The target is a DUF6894 family protein from Sphingomonas, possibly one domain of it: MERPPADVFFDAMPRFYIHLENGEGVLEDEVGRDCADEQAARKEAVCAGADIIADELKGGFSSVTVTLVIEDQDHVRLMQVPMTASIT
The starting binder, a nanobody, with both chains numbered sequentially as shown: EVQLVESGGGLVQAGGSLRLSCAASGSISNVYVSRWYRQAPGKQRELVASIYSGGSTYYVDSVKGRFTISRDNAENTLYLQMNSLKPEDTAVYYCWDFALGGGFRRYWGQGTQVTVSS

Predicted structure:
Amino acid sequence: MERPPADVFFDAMPRFYIHLENGEGVLEDEVGRDCADEQAARKEAVCAGADIIADELKGGFSSVTVTLVIEDQDHVRLMQVPMTASIT
Amino acid sequence: EVQLVESGGGLVQAGGSLRLSCAASGSISNVYVSRWYRQAPGKQRELVASIYSGGSTYYVDSVKGRFTISRDNAENTLYLQMNSLKPEDTAVYYCWDFALGGGFRRYWGQGTQVTVSS
């Protein structure tokens, strides 16, 4: 039985790791997730960062900084997404 | 479906102590922050304490020096040591986790009652 070509988007979704950095260090994503591409992985990281920021602000913090670090399945760093919010 | 389960609540006299525990019913990977919230009757749910993956803690002013949040990462269990309890600490206490594993999910417990009598 022949396998579909590697460019069939259902067959070979790449795996990405999205780590969380803050002032204390790095929380490593040991599980990862499958995303269609780097842009989809970035969108997921932004959504996660926004959720963290929202929860922290609702919890009464006036300044929140997190950085999401995206790696490919070989753990090569592709990008980082620094996110900051403050209430003055 | 993973759920958080609190235990350790109960009735205690003012000045007493309780230790709350919060355990997951399954595996939760890469917890970023864990929190305890509480809700007294007729009040909004309020944050009590937080502990981050790096070990930093935060406490609401009304419990500083009396409550201690901690986490056993090997057993994936969150604790709240409550000392010098006051009647105003009476509430349902909820644990909460935010985790990177499994798609950046929030997990809530069902709550445990703490009642402090004078």
Every structure and every outcome described here comes from computation, and none has been measured at the bench.

In the starting design, the first parent, the binder's Gly54 in CDR2 makes a backbone hydrogen bond to target Glu24. Its Arg106 in CDR3 lies against target Asp51 and forms salt bridges with target Asp51 and Asp55. Does Gly54Arg/Arg106Phe favour binding or disfavour it?

Result: Disfavours it, by prediction, and the parent stays. The new side chains have no reliably predicted placement, so their contacts can't be read. Phenylalanine carries no charge to pair with the two aspartates, which may be part of the cost, but the two substitutions are not separated.

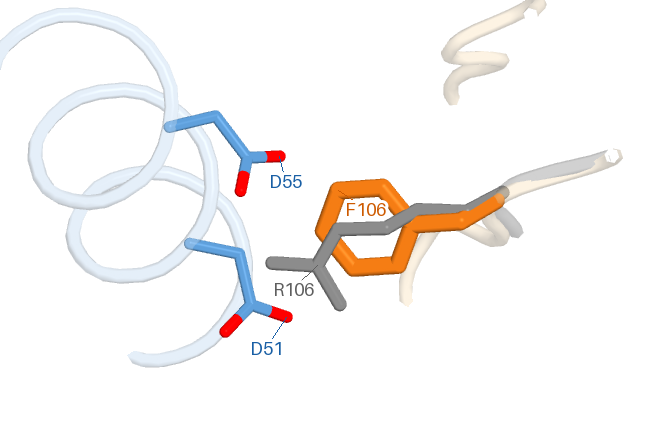
Close-up of Arg106Phe laid onto the earlier design's pose, with the old side chain gray, the new one orange, and target Asp51 and Asp55 blue. Only one of the repeated predictions is pictured each time, with dashes for its possible hydrogen bonds; a bond that most other predictions lack is treated as absent in the text.

The binder's Tyr52, in CDR2, hydrogen-bonds to target Glu56 and rests against it. Tell me whether the Tyr52Val variant gains or loses affinity for the target.

Result: It gains affinity, by prediction, and becomes the new parent. Val52 still touches Glu56 and now reaches target Phe61 as well. Elsewhere, Gly54 loses its bond to Glu24 and Arg106 loses its contacts with Asp51. A likely reason is that a compact, nonpolar side chain suits the greasy surface of Phe61.

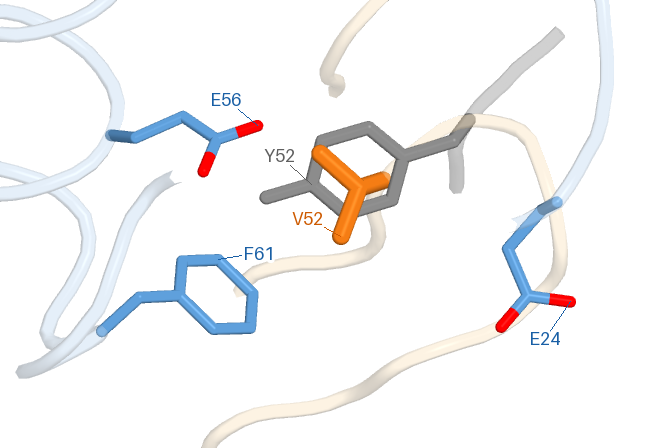
Close-up of Tyr52Val with target Glu24, Glu56 and Phe61.

Also in CDR2, the binder's Tyr58 sits against target Gly59, Gly60 and Phe61. What's the predicted binding outcome of Tyr58Gln in this parent?

Result: A large reduction, so the parent is kept. Gln58 has no dependable modelled position, and the contacts don't explain the size of the drop. Losing an aromatic ring beside Phe61 is one possible factor in this particular background.

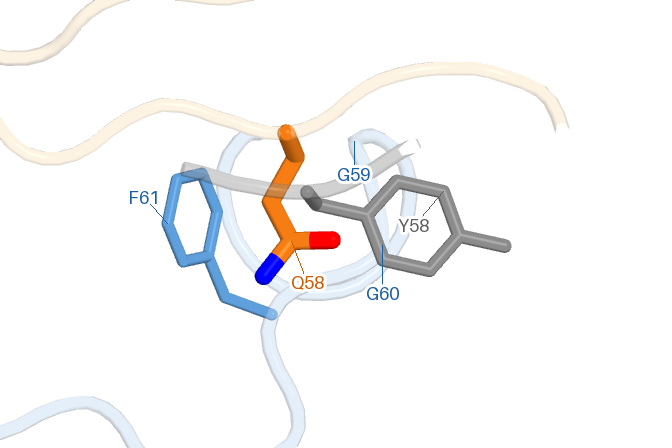
Close-up of Tyr58Gln with target Gly59, Gly60 and Phe61.

The next design makes three substitutions. The binder's Gly55, in CDR2, has no steady target contact. In CDR3, Leu100 lies on target Leu20 and Leu27, while Phe104 contacts target Ile18, Arg33 and Ala48. Could Gly55Ser/Leu100Ile/Phe104Tyr give the binder a tighter hold on the target?

Result: Yes, a much tighter hold is predicted, and this design becomes the parent. Ser55 still touches nothing steadily. Ile100 keeps both leucines and adds target Asp29. Tyr104 hydrogen-bonds to the backbone of Ile18 and touches Ile18, Asp29, Ala48 and Ile52. The binder's Gly101 gains a backbone-to-backbone hydrogen bond with target Glu30, although Arg35 gives up contacts with target Asp55 and Lys58. Tyrosine's added hydroxyl probably helps, but the trial can't divide the credit.

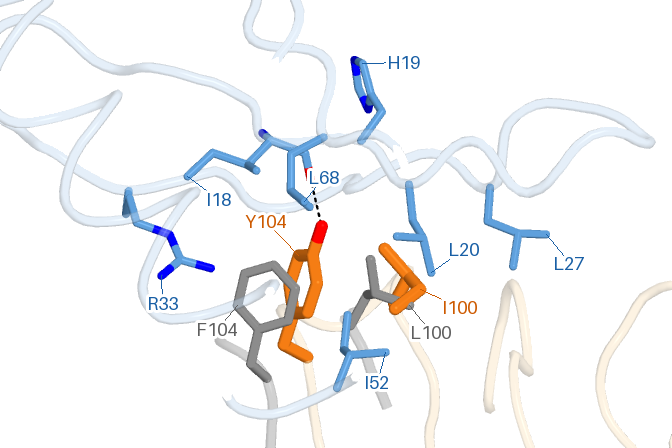
Close-up of Phe104Tyr and Leu100Ile with target Ile18, His19, Leu20, Leu27, Arg33, Ile52 and Leu68.

The binder's Ser56, in CDR2, rests on target Phe61. Does Ser56Trp favour binding or disfavour it?

Result: Disfavours it, according to the model, so the parent remains. Trp56 makes only marginal contact with target Glu24 and Phe61. Its bulk may simply be hard to accommodate here, since so large a ring gains so little.

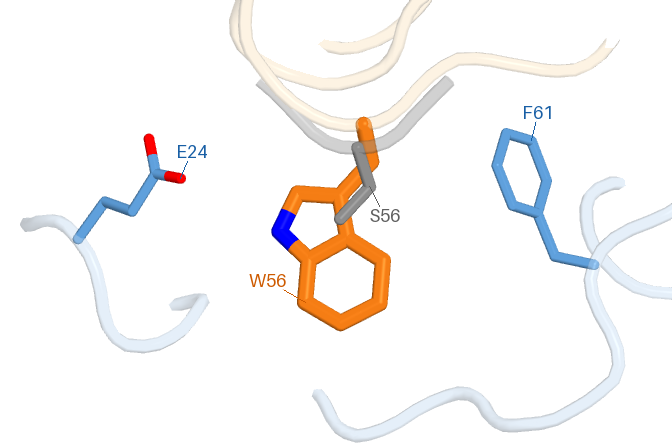
Close-up of Ser56Trp with target Glu24 and Phe61.

In CDR1, the binder's Asn30 lies on target Leu27, and its side chain hydrogen-bonds to the backbone of target Glu28. Tell me whether the Asn30Val variant gains or loses affinity for the target.

Result: It loses a great deal of affinity, by prediction, and is not carried forward. Val30 can't be placed with confidence. Valine's side chain can't form hydrogen bonds, so the link to Glu28 cannot be replaced in kind, which likely contributes.

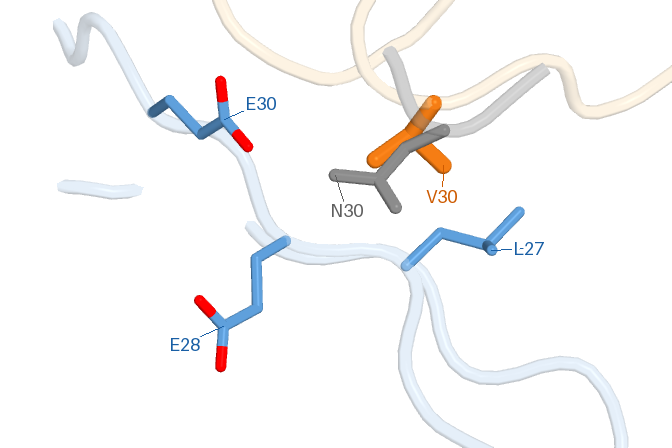
Close-up of Asn30Val laid onto the earlier design's pose, with target Leu27, Glu28 and Glu30.

The binder's Tyr32, also in CDR1, covers target Leu20, Leu27, Ile52 and Glu56, and hydrogen-bonds to Glu56. What's the expected binding outcome of Tyr32Val?

Result: A large reduction, and the parent stands. The model gives no trustworthy position for Val32. Valine is much smaller than tyrosine and has no hydroxyl, so it probably can't both cover the greasy patch and bond to Glu56.

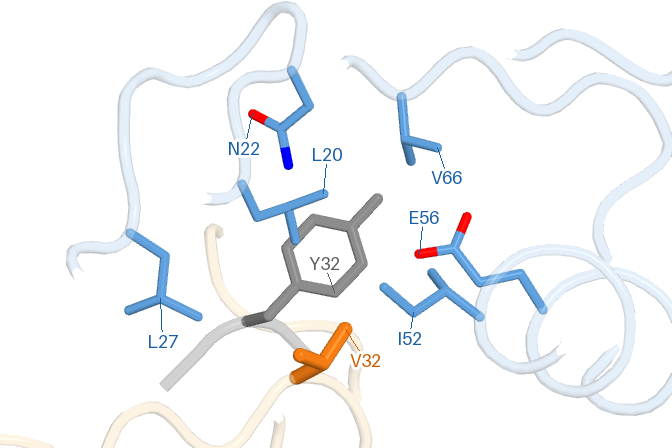
Close-up of Tyr32Val with target Leu20, Asn22, Leu27, Ile52, Glu56 and Val66.

The binder's Val33, in CDR1, has only a slight contact with target Glu56. Tyr58 again sits against target Gly59, Gly60 and Phe61. Could Val33Ser/Tyr58Gln give the binder a tighter hold on the target?

Result: Yes, a tighter hold is predicted, and the pair is carried forward. Ser33 hydrogen-bonds to Glu56, Gln58 keeps contact with Gly60 and Phe61, and Arg35 gains a salt bridge with Glu56. A polar serine plausibly suits the charged Glu56 better than valine does. Tyr58Gln did badly alone in an earlier parent. Whether its new partner or the changed background makes the difference is not resolved.

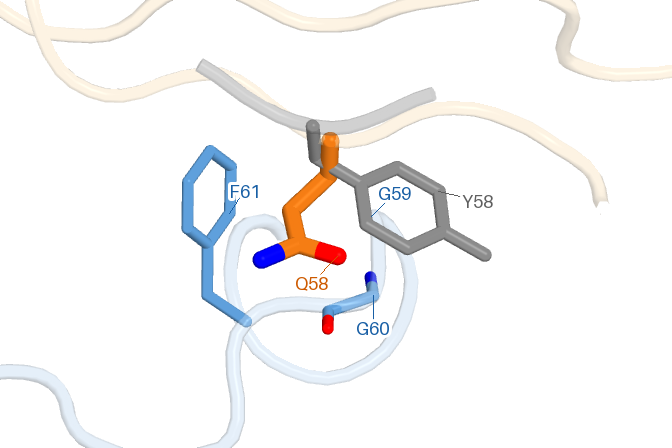
Close-up of Tyr58Gln with target Gly59, Gly60 and Phe61.

The binder's Ser50, in CDR2, touches target Phe61. Does Ser50Thr favour binding or disfavour it?

Result: Favours it, by prediction, and the design becomes the parent. Thr50 still touches Phe61, and the neighbouring Ser56 now does too. Threonine's extra methyl group may add a little nonpolar contact with the ring.

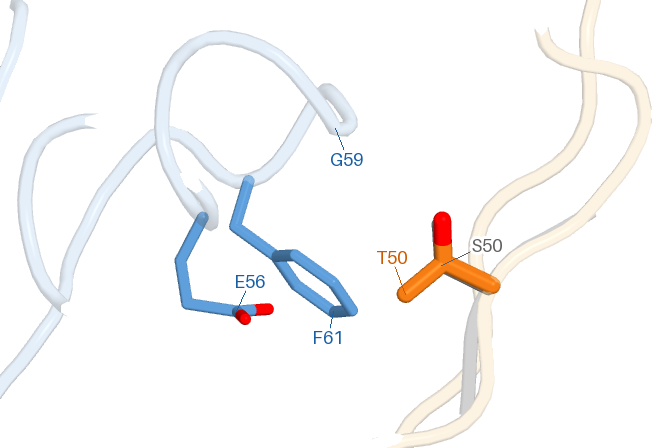
Close-up of Ser50Thr with target Glu56, Gly59 and Phe61.

In this parent, the binder's Arg106 forms a salt bridge with target Asp55. Tell me whether the Arg106Ile variant gains or loses affinity for the target.

Result: It loses much affinity, by prediction, so the parent is retained. Ile106 has no steady target contact. New polar links appear elsewhere: Tyr32 to Glu56, Ser33 to Asp55, and a salt bridge from Arg35 to Asp55. They don't appear to compensate. The likely cost is the positive charge that isoleucine lacks.

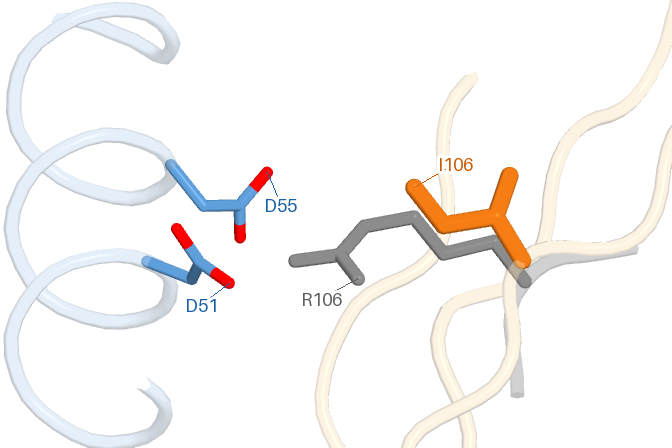
Close-up of Arg106Ile with target Asp51 and Asp55.

The binder's Tyr104 hydrogen-bonds to the backbone of target Ile18 and lies on Ile18, Ala48 and Ile52. What's the modelled binding outcome of Tyr104Phe?

Result: A reduction, leaving the parent in place. Phe104 keeps those three nonpolar contacts and adds target Leu68, but the hydrogen bond disappears. Because the two side chains differ only by a hydroxyl, that bond is the likeliest explanation.

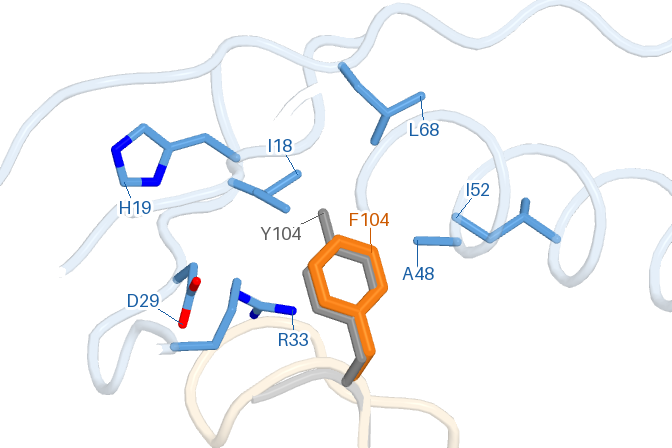
Close-up of Tyr104Phe with target Ile18, His19, Asp29, Arg33, Ala48, Ile52 and Leu68.

The binder's Gly101, in CDR3, shares a backbone-to-backbone hydrogen bond with target Glu30. Could Gly101Lys give the binder a tighter hold on the target?

Result: No, a far looser hold is predicted, and the parent stays. Lys101 has no steady target contact, and the backbone bond is gone. So are the bond from the binder's Ser29 to Glu30 and Tyr104's contact with Ile18. Lysine's charge is opposite to that of Glu30, yet this doesn't rescue the design; perhaps the added side chain is too large for this spot.

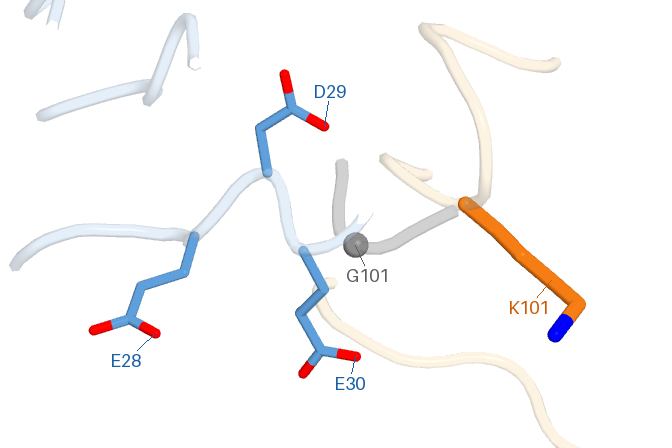
Close-up of Gly101Lys with target Glu28, Asp29 and Glu30.

Position 56 returns, with the binder's Ser56 resting on target Phe61. Does Ser56Phe favour binding or disfavour it?

Result: Neither, it seems; predicted binding is about the same, and the parent is kept. Phe56 touches both Glu24 and Phe61. The added aromatic contact may be offset by costs that the contacts don't show.

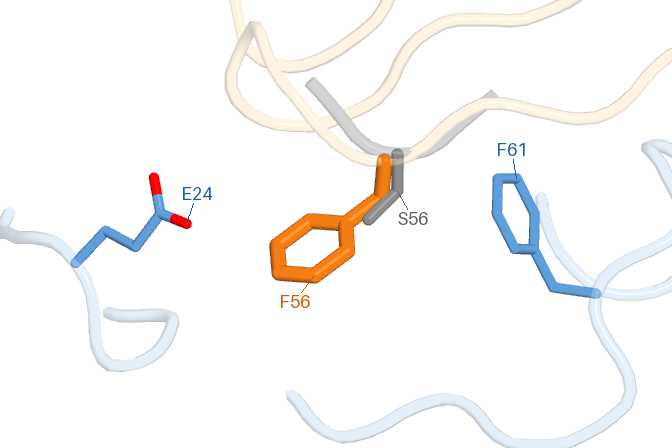
Close-up of Ser56Phe with target Glu24 and Phe61.

The binder's Arg35, in CDR1, lies against target Asp55 and hydrogen-bonds to its backbone. Tell me whether the Arg35His variant gains or loses affinity for the target.

Result: It loses much affinity, by prediction, and is set aside. His35 makes no steady target contact. Tyr32 gains a hydrogen bond to Glu56 and Val52 touches Glu56, while Tyr104 loses Ile52. Histidine is shorter and usually less positively charged than arginine, which may leave it poorly suited to this acidic area.

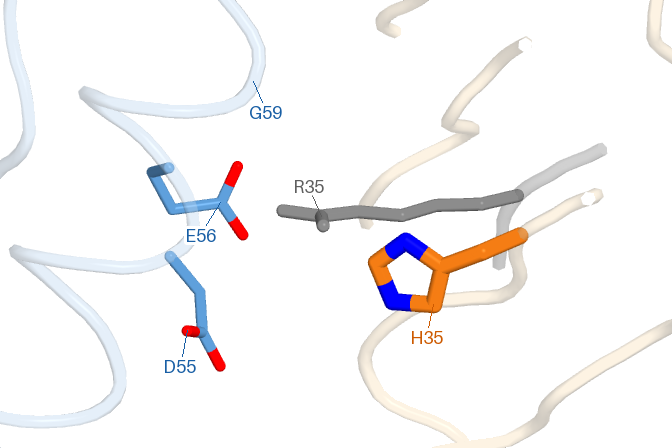
Close-up of Arg35His with target Asp55, Glu56 and Gly59.

Three substitutions come together next. The binder's Ser29 hydrogen-bonds to target Glu30, Tyr32 covers target Leu20, Leu27, Ile52 and Glu56, and Ser56 rests on Phe61. What's the predicted binding outcome of Ser29Gly/Tyr32Glu/Ser56Gly?

Result: A reduction, so the parent holds. Gly29 has no steady contact, Gly56 just grazes Phe61, and Glu32 keeps only the two leucines. Gly101's bond with Glu30 is also lost, despite new contacts from Thr50, Val52 and Ser53. Glu32 brings a negative charge close to the negative Glu56, a probable penalty, but no single substitution can be blamed.

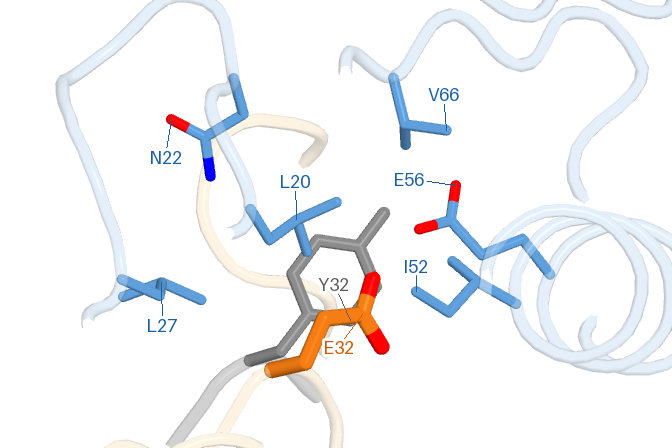
Close-up of Tyr32Glu with target Leu20, Asn22, Leu27, Ile52, Glu56 and Val66.

The binder's Arg35 holds Asp55 as before, and Gly101 has its backbone bond with Glu30. Could Arg35Tyr/Gly101Asp give the binder a tighter hold on the target?

Result: No, a much looser hold is predicted, and the parent remains. Tyr35 touches Asp55 and Gly59, but Asp101 has no steady contact, and both Gly101's and Ser29's bonds with Glu30 are gone. Removing a positive charge near Asp55 and adding a negative one near Glu30 are both plausible costs, not separated here.

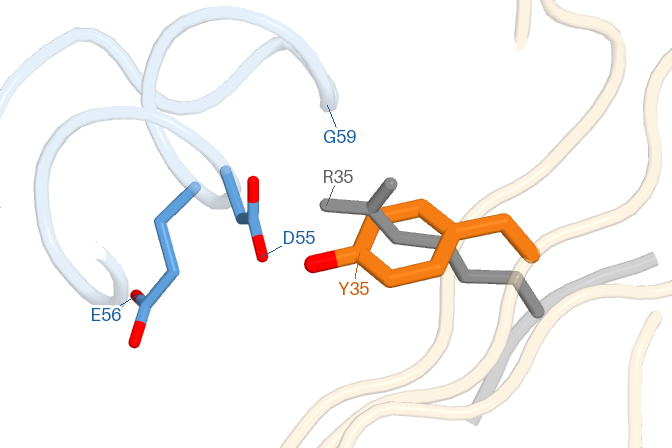
Close-up of Arg35Tyr with target Asp55, Glu56 and Gly59.

With Arg35 and Gly101 placed as before, the binder's Ile100 lies on target Leu20, Leu27 and Asp29. Does Arg35Asn/Ile100Glu/Gly101Tyr favour binding or disfavour it?

Result: Strongly disfavours it, by prediction, and the parent is unchanged. None of the three new side chains has a reliable placement. A charged glutamate is a poor match for two leucines and a negative aspartate, which may contribute, but the shares can't be divided.

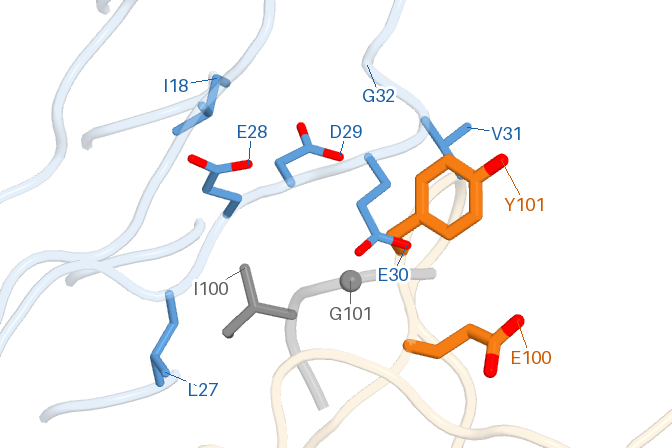
Close-up of Ile100Glu and Gly101Tyr laid onto the earlier design's pose, with target Ile18, Leu27, Glu28, Asp29, Glu30, Val31 and Gly32.

The overall best is therefore the Ser50Thr design, which also carries Val33Ser, Tyr52Val, Gly55Ser, Tyr58Gln, Leu100Ile and Phe104Tyr. It is predicted to bind far better than the starting design: EVQLVESGGGLVQAGGSLRLSCAASGSISNVYSSRWYRQAPGKQRELVATIVSGSSTQYVDSVKGRFTISRDNAENTLYLQMNSLKPEDTAVYYCWDFAIGGGYRRYWGQGTQVTVSS

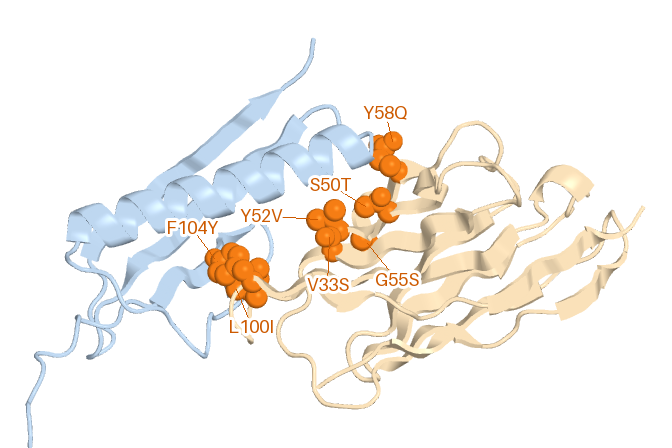
The whole final complex, with the target pale blue, the binder pale orange, and the side chains that differ from the start shown as orange spheres.

What does this target want from a binder? The predictions favor positive charge facing its acidic helix: arginine at binder positions 35 and 106, near target Asp55. Every replacement tried at either position does worse, though only Arg35His and Arg106Ile were tested alone.

They favor tyrosine at 32, whose ring covers Leu20, Leu27 and Ile52, and tyrosine at 104, which joins nonpolar contact to a hydrogen bond with the backbone of Ile18. Asparagine suits 30, where it bonds to the backbone of Glu28. Position 100 appears to want a nonpolar side chain such as isoleucine, though it was only changed alongside others. Glycine is the safest choice at 101, beside Glu30.

Around Phe61, compact side chains do well: valine at 52 and threonine at 50. Position 56 accepts serine or phenylalanine but not tryptophan. Serine at 33 and glutamine at 58 succeed as a pair, so their separate merits stay uncertain, and glutamine at 58 depends on its context.

The predictions advise against removing the arginines, placing negative charge near Asp29, Glu30 or Glu56, and trading a side chain that both bonds and covers for one that does only half the job.